Mutations in an antibody Fv against a cichlid chemokine

The target is a chemokine interleukin-8-like domain-containing protein from Cichlidae.

Target sequence: MKTLSLTVGLLLVLFTAVNSPDFCCFHFFDKRIPKANIVSIVKTHRQCSTPAFVIKTPRRLLCVKQTAEWAKEQFVNQKR

Starting Fv, numbered sequentially along each chain: VH: QVQLQESGPGLVKPSETLSLTCTVSGFSVASFDWHWVRQAPGKGLEWLGVITVLKDTFYNTPFTSRLTISVDTSKNQFSLKLSSVTAADTAVYYCAREDNTNLDHWGQGTLVTVSS VL: EIVLTQSPDFQSVTPKEKVTITCRASQSVDDSLHWYQQKPDQSPKLLIKHASELESGIPSRFSGSGSGTDFTLTINSLEAEDAATYYCQQSYGLLDTFGQGTKLEIK

Structure prediction before any mutation:
């Protein structure tokens, strides 16, 4: 119960922070992020000019292009 | 382009709180992580801390009890407060923007002297 | 704490020579290592990001290499304007750190 509630809460906080027309990615991190360092992944708002994933790690948020195959895989696996 | 400008008092008395503001133009302060870095006269760069897009803060270990970094989105500013200062806190203080883990934009720096 | 140790602390060099500055991390930082140039009385300026990526607007005589614990900044043909202090910085850990700096002077 608490584990599921905490995970949903972290994902919702990230989603509400970055799924806004005012939050778009313009510079992209081009390195693979190990799965162990991924807290959560969300997509930026559909009105952003470049589709992106915003990936929360323990330290920071990283913008990654939605064309990155490793990131697409992690996004899908996160929602399992 | 992105411009960062530090402001605040240049002289602070020992035991008081050093307070600085970084005014950001060219980008929203809400869209990046923001750092404070300082440099004592004749010394190297010392990382102080960061505030993230999610408002999480991370402070260098010696400063965890004295340092506060905050953001004011309505003024497009972020700030630093360092309490209980001593002469050892005399330095040039820089604000900086993080983009993809590196510090790609820096303010011009402001000298703060701690003296009676 | 991830300690970055630069070498040398100081180097006096002749124009057009190749200059190499090293940065060693106390533990692996993968390629999360960046290089900055600071001229006297100026703010630091980003030169190299992620170990080897040249920042836009930086002359191609600058290059970076390495991963893990050992990193190198190279100035292939030194110019007088390159007289500055150079810092490495890691962004791998929760807390960032800088190397102690390497000062280059021109003979």
């Amino acid at each position: 119960m608490k584990t599921l509630s905490l995970t949903v809460g972290l994902l919702l906080v990230l989603f509400t922070a970055v799924n806004s027309p005012d939050f778009c990615c313009f510079h992209f991190f081009d390195k693979r992020i190990p799965k162990a360092n991924i807290v959560s992944i969300v997509k930026t708002h559909r009105q952003c000019s470049t589709p992106a994933f915003v990936i929360k790690t323990p330290r920071r948020l990283l913008c990654v292009k939605q064309t990155a195959e490793w990131a697409k895989e992690q996004f899908v696996n996160q929602k399992r | 382009q992105v411009q960062l400008q530090e402001s605040g008092p240049g002289l602070v008395k020992p035991s008081e709180t050093l307070s600085l503001t970084c005014t950001v133009s060219g980008f929203s302060v809400a869209s990046f992580d923001w750092h404070w870095v300082r440099q004592a006269p004749g010394k190297g760069l010392e990382w102080l801390g960061v505030i993230t897009v999610l408002k999480d803060t991370f402070y260098n270990t010696p400063f965890t009890s004295r340092l506060t970094i905050s953001v004011d989105t309505s003024k497009n500013q972020f700030s630093l407060k360092l309490s209980s200062v001593t002469a050892a806190d005399t330095a040039v203080y820089y604000c900086a923007r993080e983009d993809n883990t590196n510090l790609d934009h820096w303010g011009q720096g402001t000298l703060v002297t701690v003296s009676s | 704490e991830i300690v970055l140790t630069q070498s040398p602390d100081f180097q006096s060099v002749t124009p057009k020579e190749k200059v190499t500055i090293t940065c060693r991390a106390s533990q692996s930082v993968d390629d999360s290592l960046h290089w900055y140039q600071q001229k006297p009385d100026q703010s630091p300026k980003l030169l190299i990001k992620h170990a080897s990526e040249l920042e836009s607007g930086i002359p191609s005589r600058f290059s970076g290499s390495g991963s893990g614990t050992d990193f190198t900044l190279t100035i292939n043909s030194l110019e007088a304007e390159d007289a500055a202090t150079y810092y490495c910085q890691q962004s791998y850990g929760l807390l960032d750190t800088f190397g102690q700096g390497t000062k280059l002077e021109i003979k």

Every structure and binding effect described here is computed, and none has been measured.

Round 1. The starting design is the first reference. Its light-chain Glu53 forms a salt bridge with target Lys31 but also lies near the like charge of target Asp30. How does E53T affect binding?

Result: Unfavourably; predicted binding suffers. The variant has no reliably modelled pose. Threonine removes both the attraction and the repulsion, so the attraction may matter more in this design.

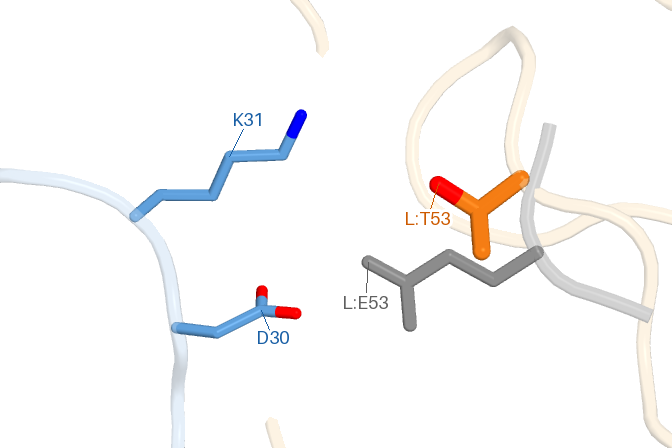
Light-chain E53T beside target Asp30 and Lys31, with the old side chain gray, the new one orange and the target's residues blue. The close-ups each come from a single predicted structure, whose polar contacts are dashed; the discussion ignores those that don't recur across predictions.

Round 2. Light-chain Asp96, in CDR-L3, forms salt bridges with target Arg59 and Arg60. Does D96E help or harm binding?

Result: It is predicted to help, and this variant becomes the reference. Glu96 keeps both salt bridges, and its extra methylene may let it reach the arginines more comfortably. The gain comes despite losses elsewhere: the salt bridges from heavy-chain Asp56 to target Lys56 and from light-chain Glu53 to target Lys31, and the backbone hydrogen bond between light-chain Leu94 and target Arg59.

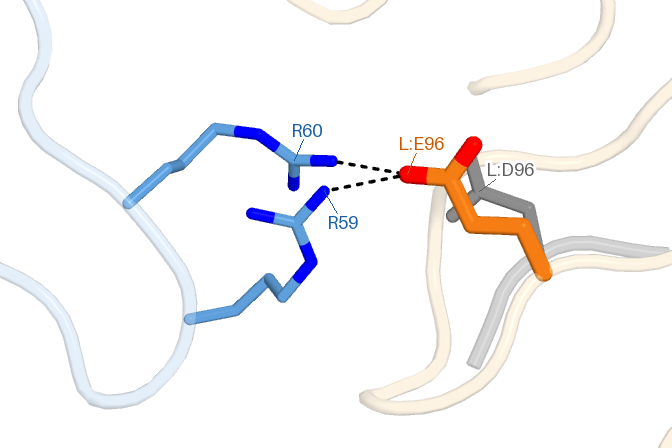
Light-chain D96E with target Arg59 and Arg60.

Round 3. Light-chain Glu96 now pairs with target Arg59 and Arg60. Is E96L deleterious to binding?

Result: Yes, severely so in the prediction, and Glu96 stays. No dependable pose emerges. Leucine has similar bulk but no charge, which probably leaves the arginines short of an acidic partner.

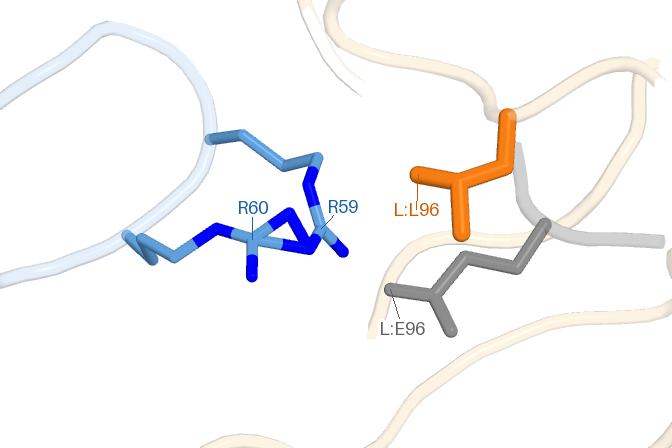
Light-chain E96L with target Arg59 and Arg60.

Round 4. Heavy-chain Val53, in CDR-H2, rests against target Phe23 and Leu61, while light-chain Glu96 bridges target Arg59 and Arg60. What follows from combining heavy-chain V53I with light-chain E96D?

Result: Predicted binding is reduced, and the pair is dropped. The pose is too uncertain to give new contacts. E96D undoes the gain of round 2 and is a plausible cause, but this comparison cannot separate the two mutations.

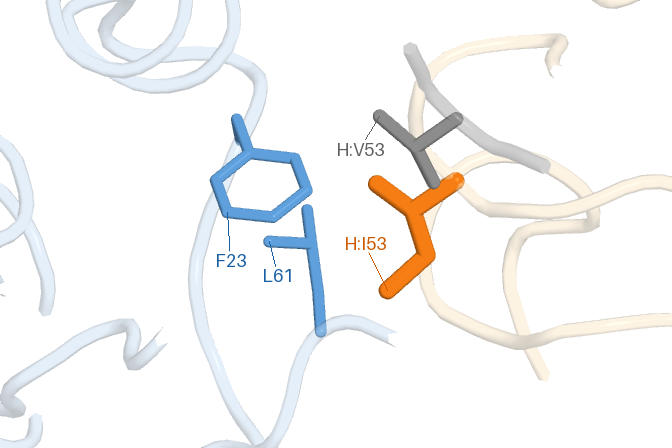
Heavy-chain V53I with target Phe23 and Leu61.

Round 5. Heavy-chain Leu54, in CDR-H2, lies against target Lys56 and Leu61. Would the L54W variant bind less well than the reference?

Result: Yes, it is expected to bind far less well, so Leu54 remains. The variant cannot be placed on the target with confidence. Both target residues lie in strands, a surface that may yield too little to accommodate a rigid indole ring.

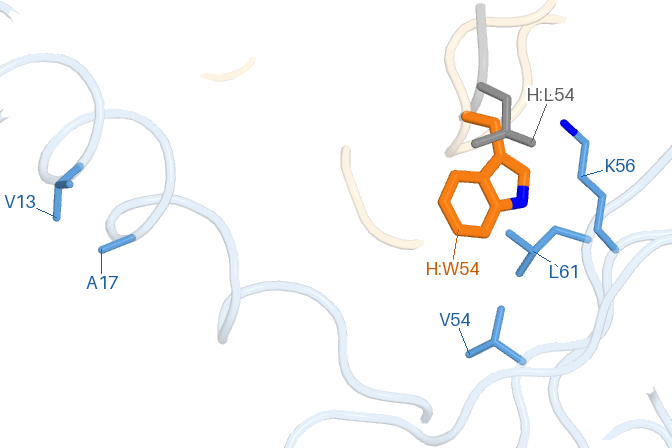
Heavy-chain L54W with target Val13, Ala17, Val54, Lys56 and Leu61.

Round 6. Heavy-chain Asp33, in CDR-H1, makes a salt bridge with target Arg59. Does D33L compromise binding?

Result: Yes, predicted binding is badly compromised, and the reference stands. The binding geometry is unresolved. As in round 3, leucine replaces an acid that pairs with target Arg59, suggesting that the remaining acids cannot make up for the loss.

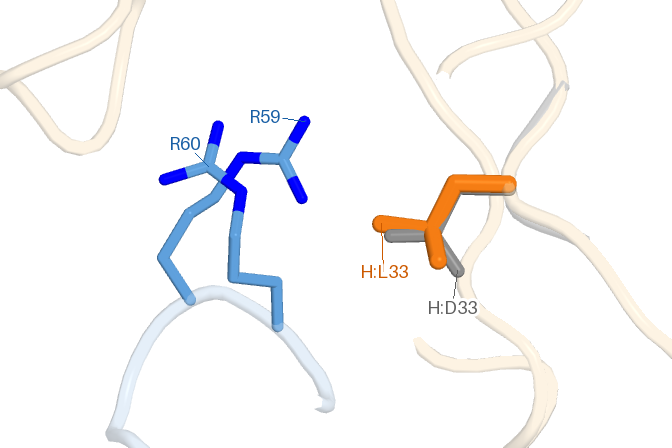
Heavy-chain D33L, laid onto the earlier design's pose, with target Arg59 and Arg60.

Round 7. Heavy-chain Leu54 still contacts target Lys56 and Leu61. What is the effect of L54G on binding?

Result: Very unfavourable; computed binding falls sharply, and Leu54 is kept. There is no trustworthy pose to inspect. Glycine removes the hydrophobic side chain and can loosen the loop. Taken with L54W, this suggests a site that needs filling but has limited room.

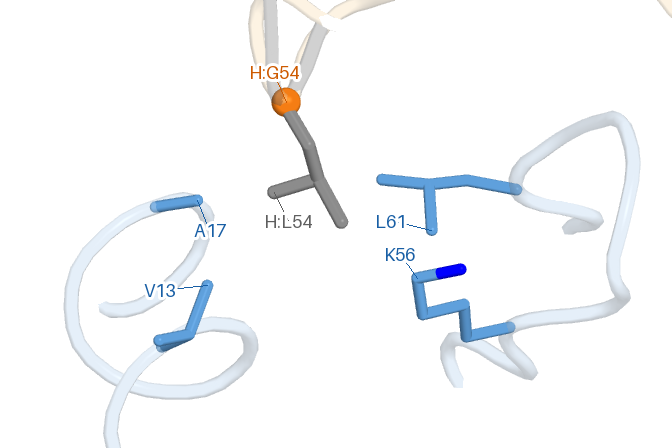
Heavy-chain L54G, laid onto the earlier design's pose, with target Val13, Ala17, Lys56 and Leu61.

Round 8. In CDR-H3, heavy-chain Asp99 touches and hydrogen-bonds to target His27. Heavy-chain Asn100 hydrogen-bonds to the backbone of that histidine and leans on target Phe29. Do D99P and N100F together help or harm binding?

Result: They are predicted to harm it greatly, and neither is kept. The new contacts cannot be assigned reliably. Proline constrains the loop, and neither new side chain can make the old hydrogen bonds, so either mutation or both could be responsible.

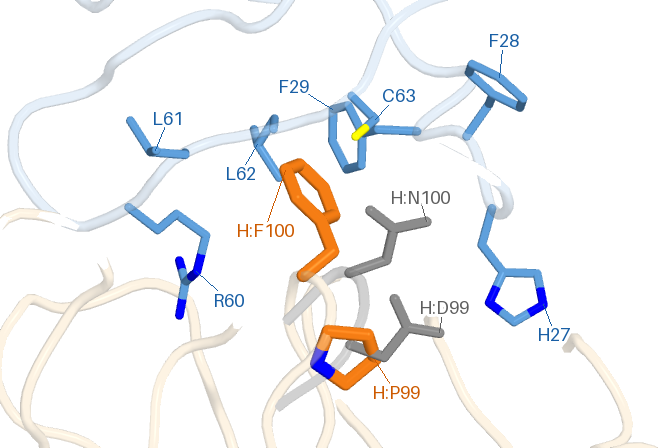
Heavy-chain D99P and N100F, laid onto the earlier design's pose, with target His27 to Phe29 and Arg60 to Cys63.

Round 9. Heavy-chain Val53 contacts target Phe23 and Leu61, and heavy-chain Asp99 touches and hydrogen-bonds to target His27. Is the combination of V53I and D99L deleterious to binding?

Result: No, it is predicted to be advantageous, and both mutations join light-chain D96E in the reference. Ile53 keeps the partners valine had, while Leu99 lies against target His27 without the hydrogen bond. Target Lys31 also trades its salt bridge with light-chain Asp31 for one with light-chain Glu53 and gains contact with light-chain His50. Added nonpolar contact may explain the improvement, though neither mutation can be credited alone.

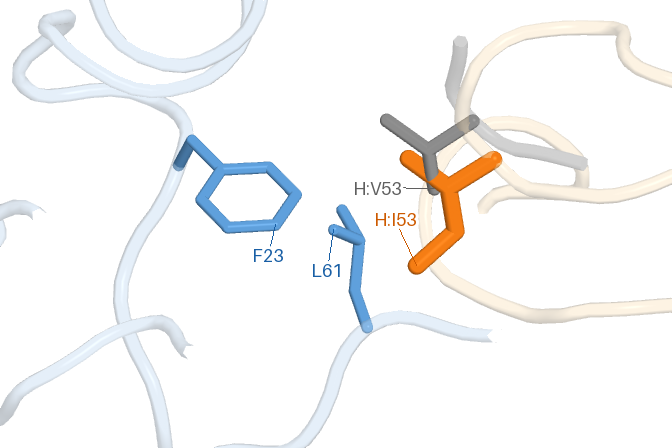
Heavy-chain V53I with target Phe23 and Leu61.

Round 10. Heavy-chain Leu54, now next to Ile53, sits against target Lys56 and Leu61. What is the consequence of L54W in this background?

Result: Modelled binding is greatly reduced, and the reference is unchanged. Again no credible pose is found. The same outcome in two backgrounds supports the inference that tryptophan fits this site poorly.

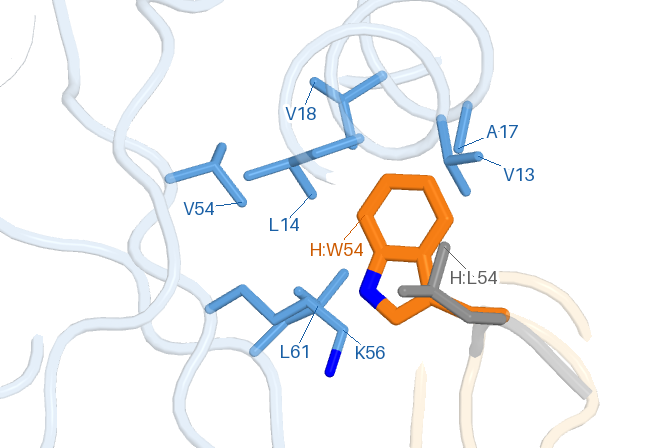
Heavy-chain L54W, laid onto the earlier design's pose, with target Val13, Leu14, Ala17, Val18, Val54, Lys56 and Leu61.

Round 11. Light-chain Leu94, in CDR-L3, nestles against target Pro58 and Arg59. Would the L94W variant bind less well than the reference?

Result: Yes, far less well by prediction, so Leu94 stays. The variant's placement is uncertain. Leucine suits the proline ring and the nonpolar stem of arginine, whereas tryptophan may push this target loop away from its acidic partners.

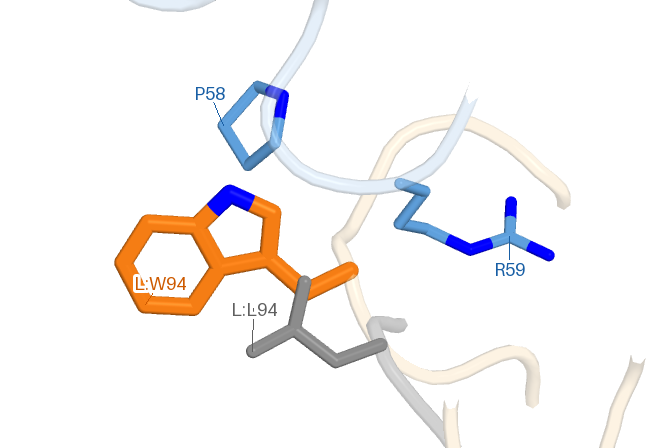
Light-chain L94W with target Pro58 and Arg59.

Round 12. Heavy-chain Leu99 lies against target His27. Does L99F compromise binding?

Result: Yes, predicted binding is compromised, and Leu99 is retained. Phe99 still contacts target His27, and light-chain Asp31 regains its salt bridge with target Lys31. These contacts do not explain the decline.

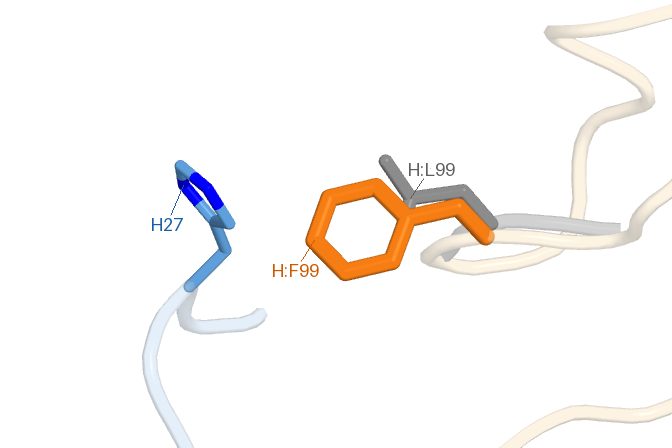
Heavy-chain L99F with target His27.

Round 13. Heavy-chain Leu54 touches target Lys56 and Leu61. Heavy-chain Asn100 now hydrogen-bonds to the backbone of target Phe28 and rests on target Phe29. How do L54M and N100W together affect binding?

Result: Very unfavourably; predicted binding suffers heavily, and both are discarded. Met54 keeps only the contact with target Leu61. Trp100 spreads across target His27, Phe28, Phe29, Leu62 and Cys63 but lacks the backbone hydrogen bond. The wider contact apparently fails to offset what is lost, though the share of each mutation is unknown.

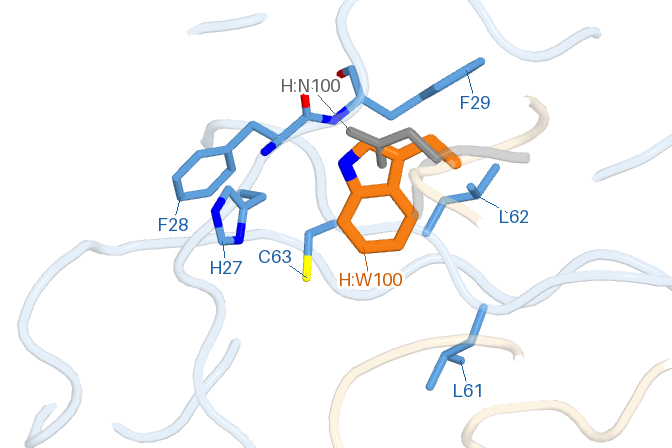
Heavy-chain N100W with target His27, Phe28, Phe29, Leu61, Leu62 and Cys63.

Round 14. Light-chain Gly93, in CDR-L3, only grazes target Arg59. Does G93Q help or harm binding?

Result: It is expected to do great harm, and Gly93 remains. No well-defined pose is obtained, and so faint an original contact explains little. Glycine may allow a backbone shape that glutamine disfavours, or there may be no space for a side chain.

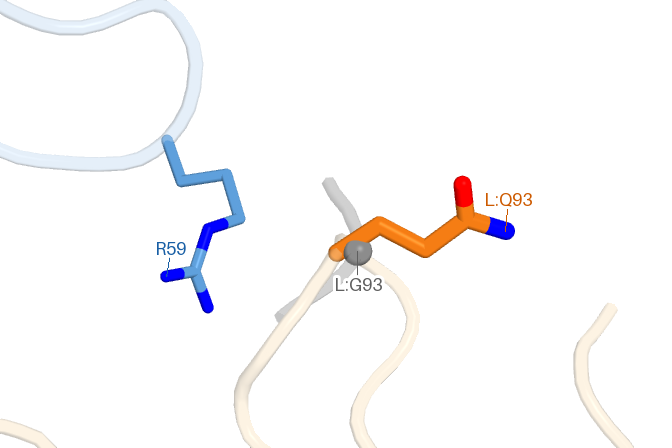
Light-chain G93Q with target Arg59.

Round 15. Heavy-chain Asp56, in CDR-H2, makes only marginal contact with target Lys56 in the reference. Is D56K deleterious to binding?

Result: No, it is computed to be advantageous, and the variant becomes the reference. The new lysine merely brushes target Pro58, so direct contacts do not account for the gain. The aspartate's salt bridge was already lost in round 2, which may be why its charge is dispensable.

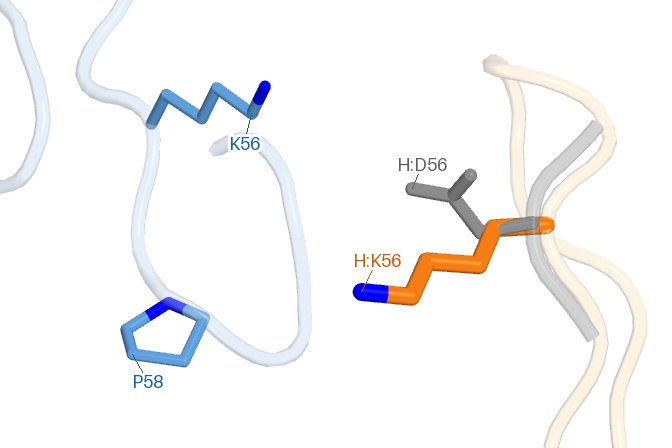
Heavy-chain D56K with target Lys56 and Pro58.

Round 16. Heavy-chain Asn100 hydrogen-bonds to the backbone of target Phe28 and contacts target Phe29. What is the binding consequence of N100Y?

Result: Predicted binding is greatly reduced, and Asn100 stays. Tyr100 hydrogen-bonds to the backbone of target His27 and Cys63, and lies against both, along with target Phe28, Phe29 and Leu62. These richer contacts do not explain the loss. The ring may fit only with strain, which would agree with rounds 8 and 13, although only this round tests an aromatic residue here on its own.

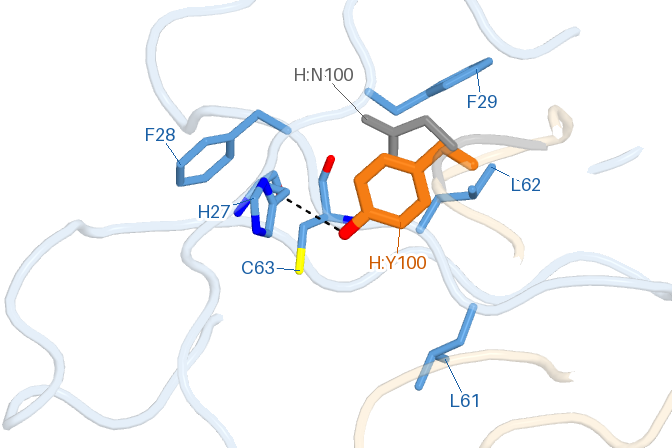
Heavy-chain N100Y with target His27, Phe28, Phe29, Leu61, Leu62 and Cys63.

Round 17. Heavy-chain Phe58, in CDR-H2, presses against target Arg59, and light-chain Ser91, in CDR-L3, makes a backbone hydrogen bond with target Arg60. Would a variant with heavy-chain F58V and light-chain S91R bind less well than the reference?

Result: Yes, it is predicted to bind far less well, and neither mutation is carried forward. Its pose remains in doubt. Valine offers less surface than the aromatic ring, and the new arginine would bring positive charge close to the target's own arginines. Either could contribute.

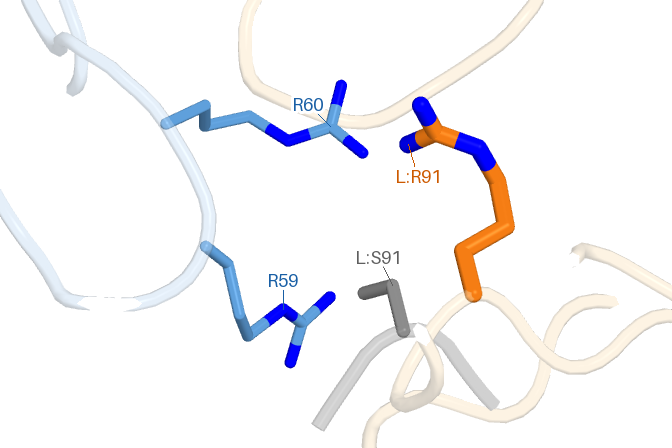
Light-chain S91R with target Arg59 and Arg60.

The best design overall is the reference from round 15, carrying heavy-chain V53I, D56K and D99L and light-chain D96E. It is predicted to bind far better than the starting design, and its interface is modelled with confidence.

Final Fv: VH: QVQLQESGPGLVKPSETLSLTCTVSGFSVASFDWHWVRQAPGKGLEWLGVITILKKTFYNTPFTSRLTISVDTSKNQFSLKLSSVTAADTAVYYCARELNTNLDHWGQGTLVTVSS VL: EIVLTQSPDFQSVTPKEKVTITCRASQSVDDSLHWYQQKPDQSPKLLIKHASELESGIPSRFSGSGSGTDFTLTINSLEAEDAATYYCQQSYGLLETFGQGTKLEIK

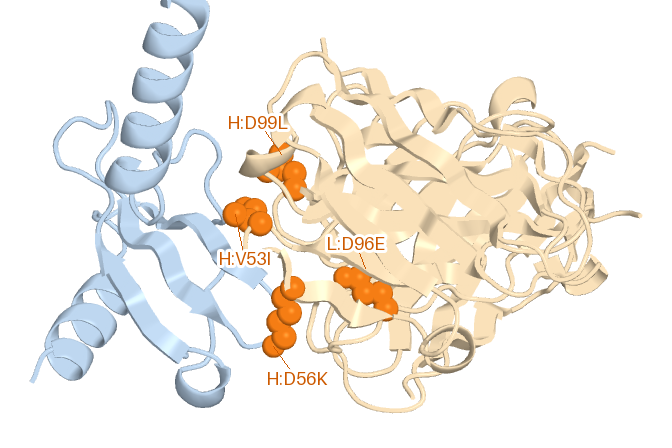
The whole final complex, with the target pale blue, the binder pale orange and the side chains that differ from the start as orange spheres.

Against this target, the predictions favour above all a set of acids around target Arg59 and Arg60. Heavy-chain Asp33 pairs with the first, while light-chain Glu96 and the unvaried heavy-chain Glu98 pair with both. Glutamate does better than aspartate at light-chain 96. Heavy-chain Val50 and Phe58 and light-chain Leu94 provide nonpolar surface for target Arg59, while heavy-chain Thr101 and light-chain Ser91 engage target Arg60.

Around this core, the predictions favour medium-sized aliphatic side chains: heavy-chain Ile53 and Leu54 against target Leu61, and heavy-chain Leu99 against target His27, although Ile53 and Leu99 show their gain only as a pair. They also favour compact, polar Asn100 in the heavy chain for the target's backbone, glycine at light-chain 93 and glutamate at light-chain 53 near target Lys31. Lysine is preferred to aspartate at heavy-chain 56, for reasons the contacts leave open.

The changes to avoid, on these predictions, are replacing the arginines' acidic partners with hydrophobic residues, removing the side chain at heavy-chain 54, and placing aromatic rings at heavy-chain 54, 99 or 100 or light-chain 94. A larger side chain can touch more of this target and still give much weaker predicted binding.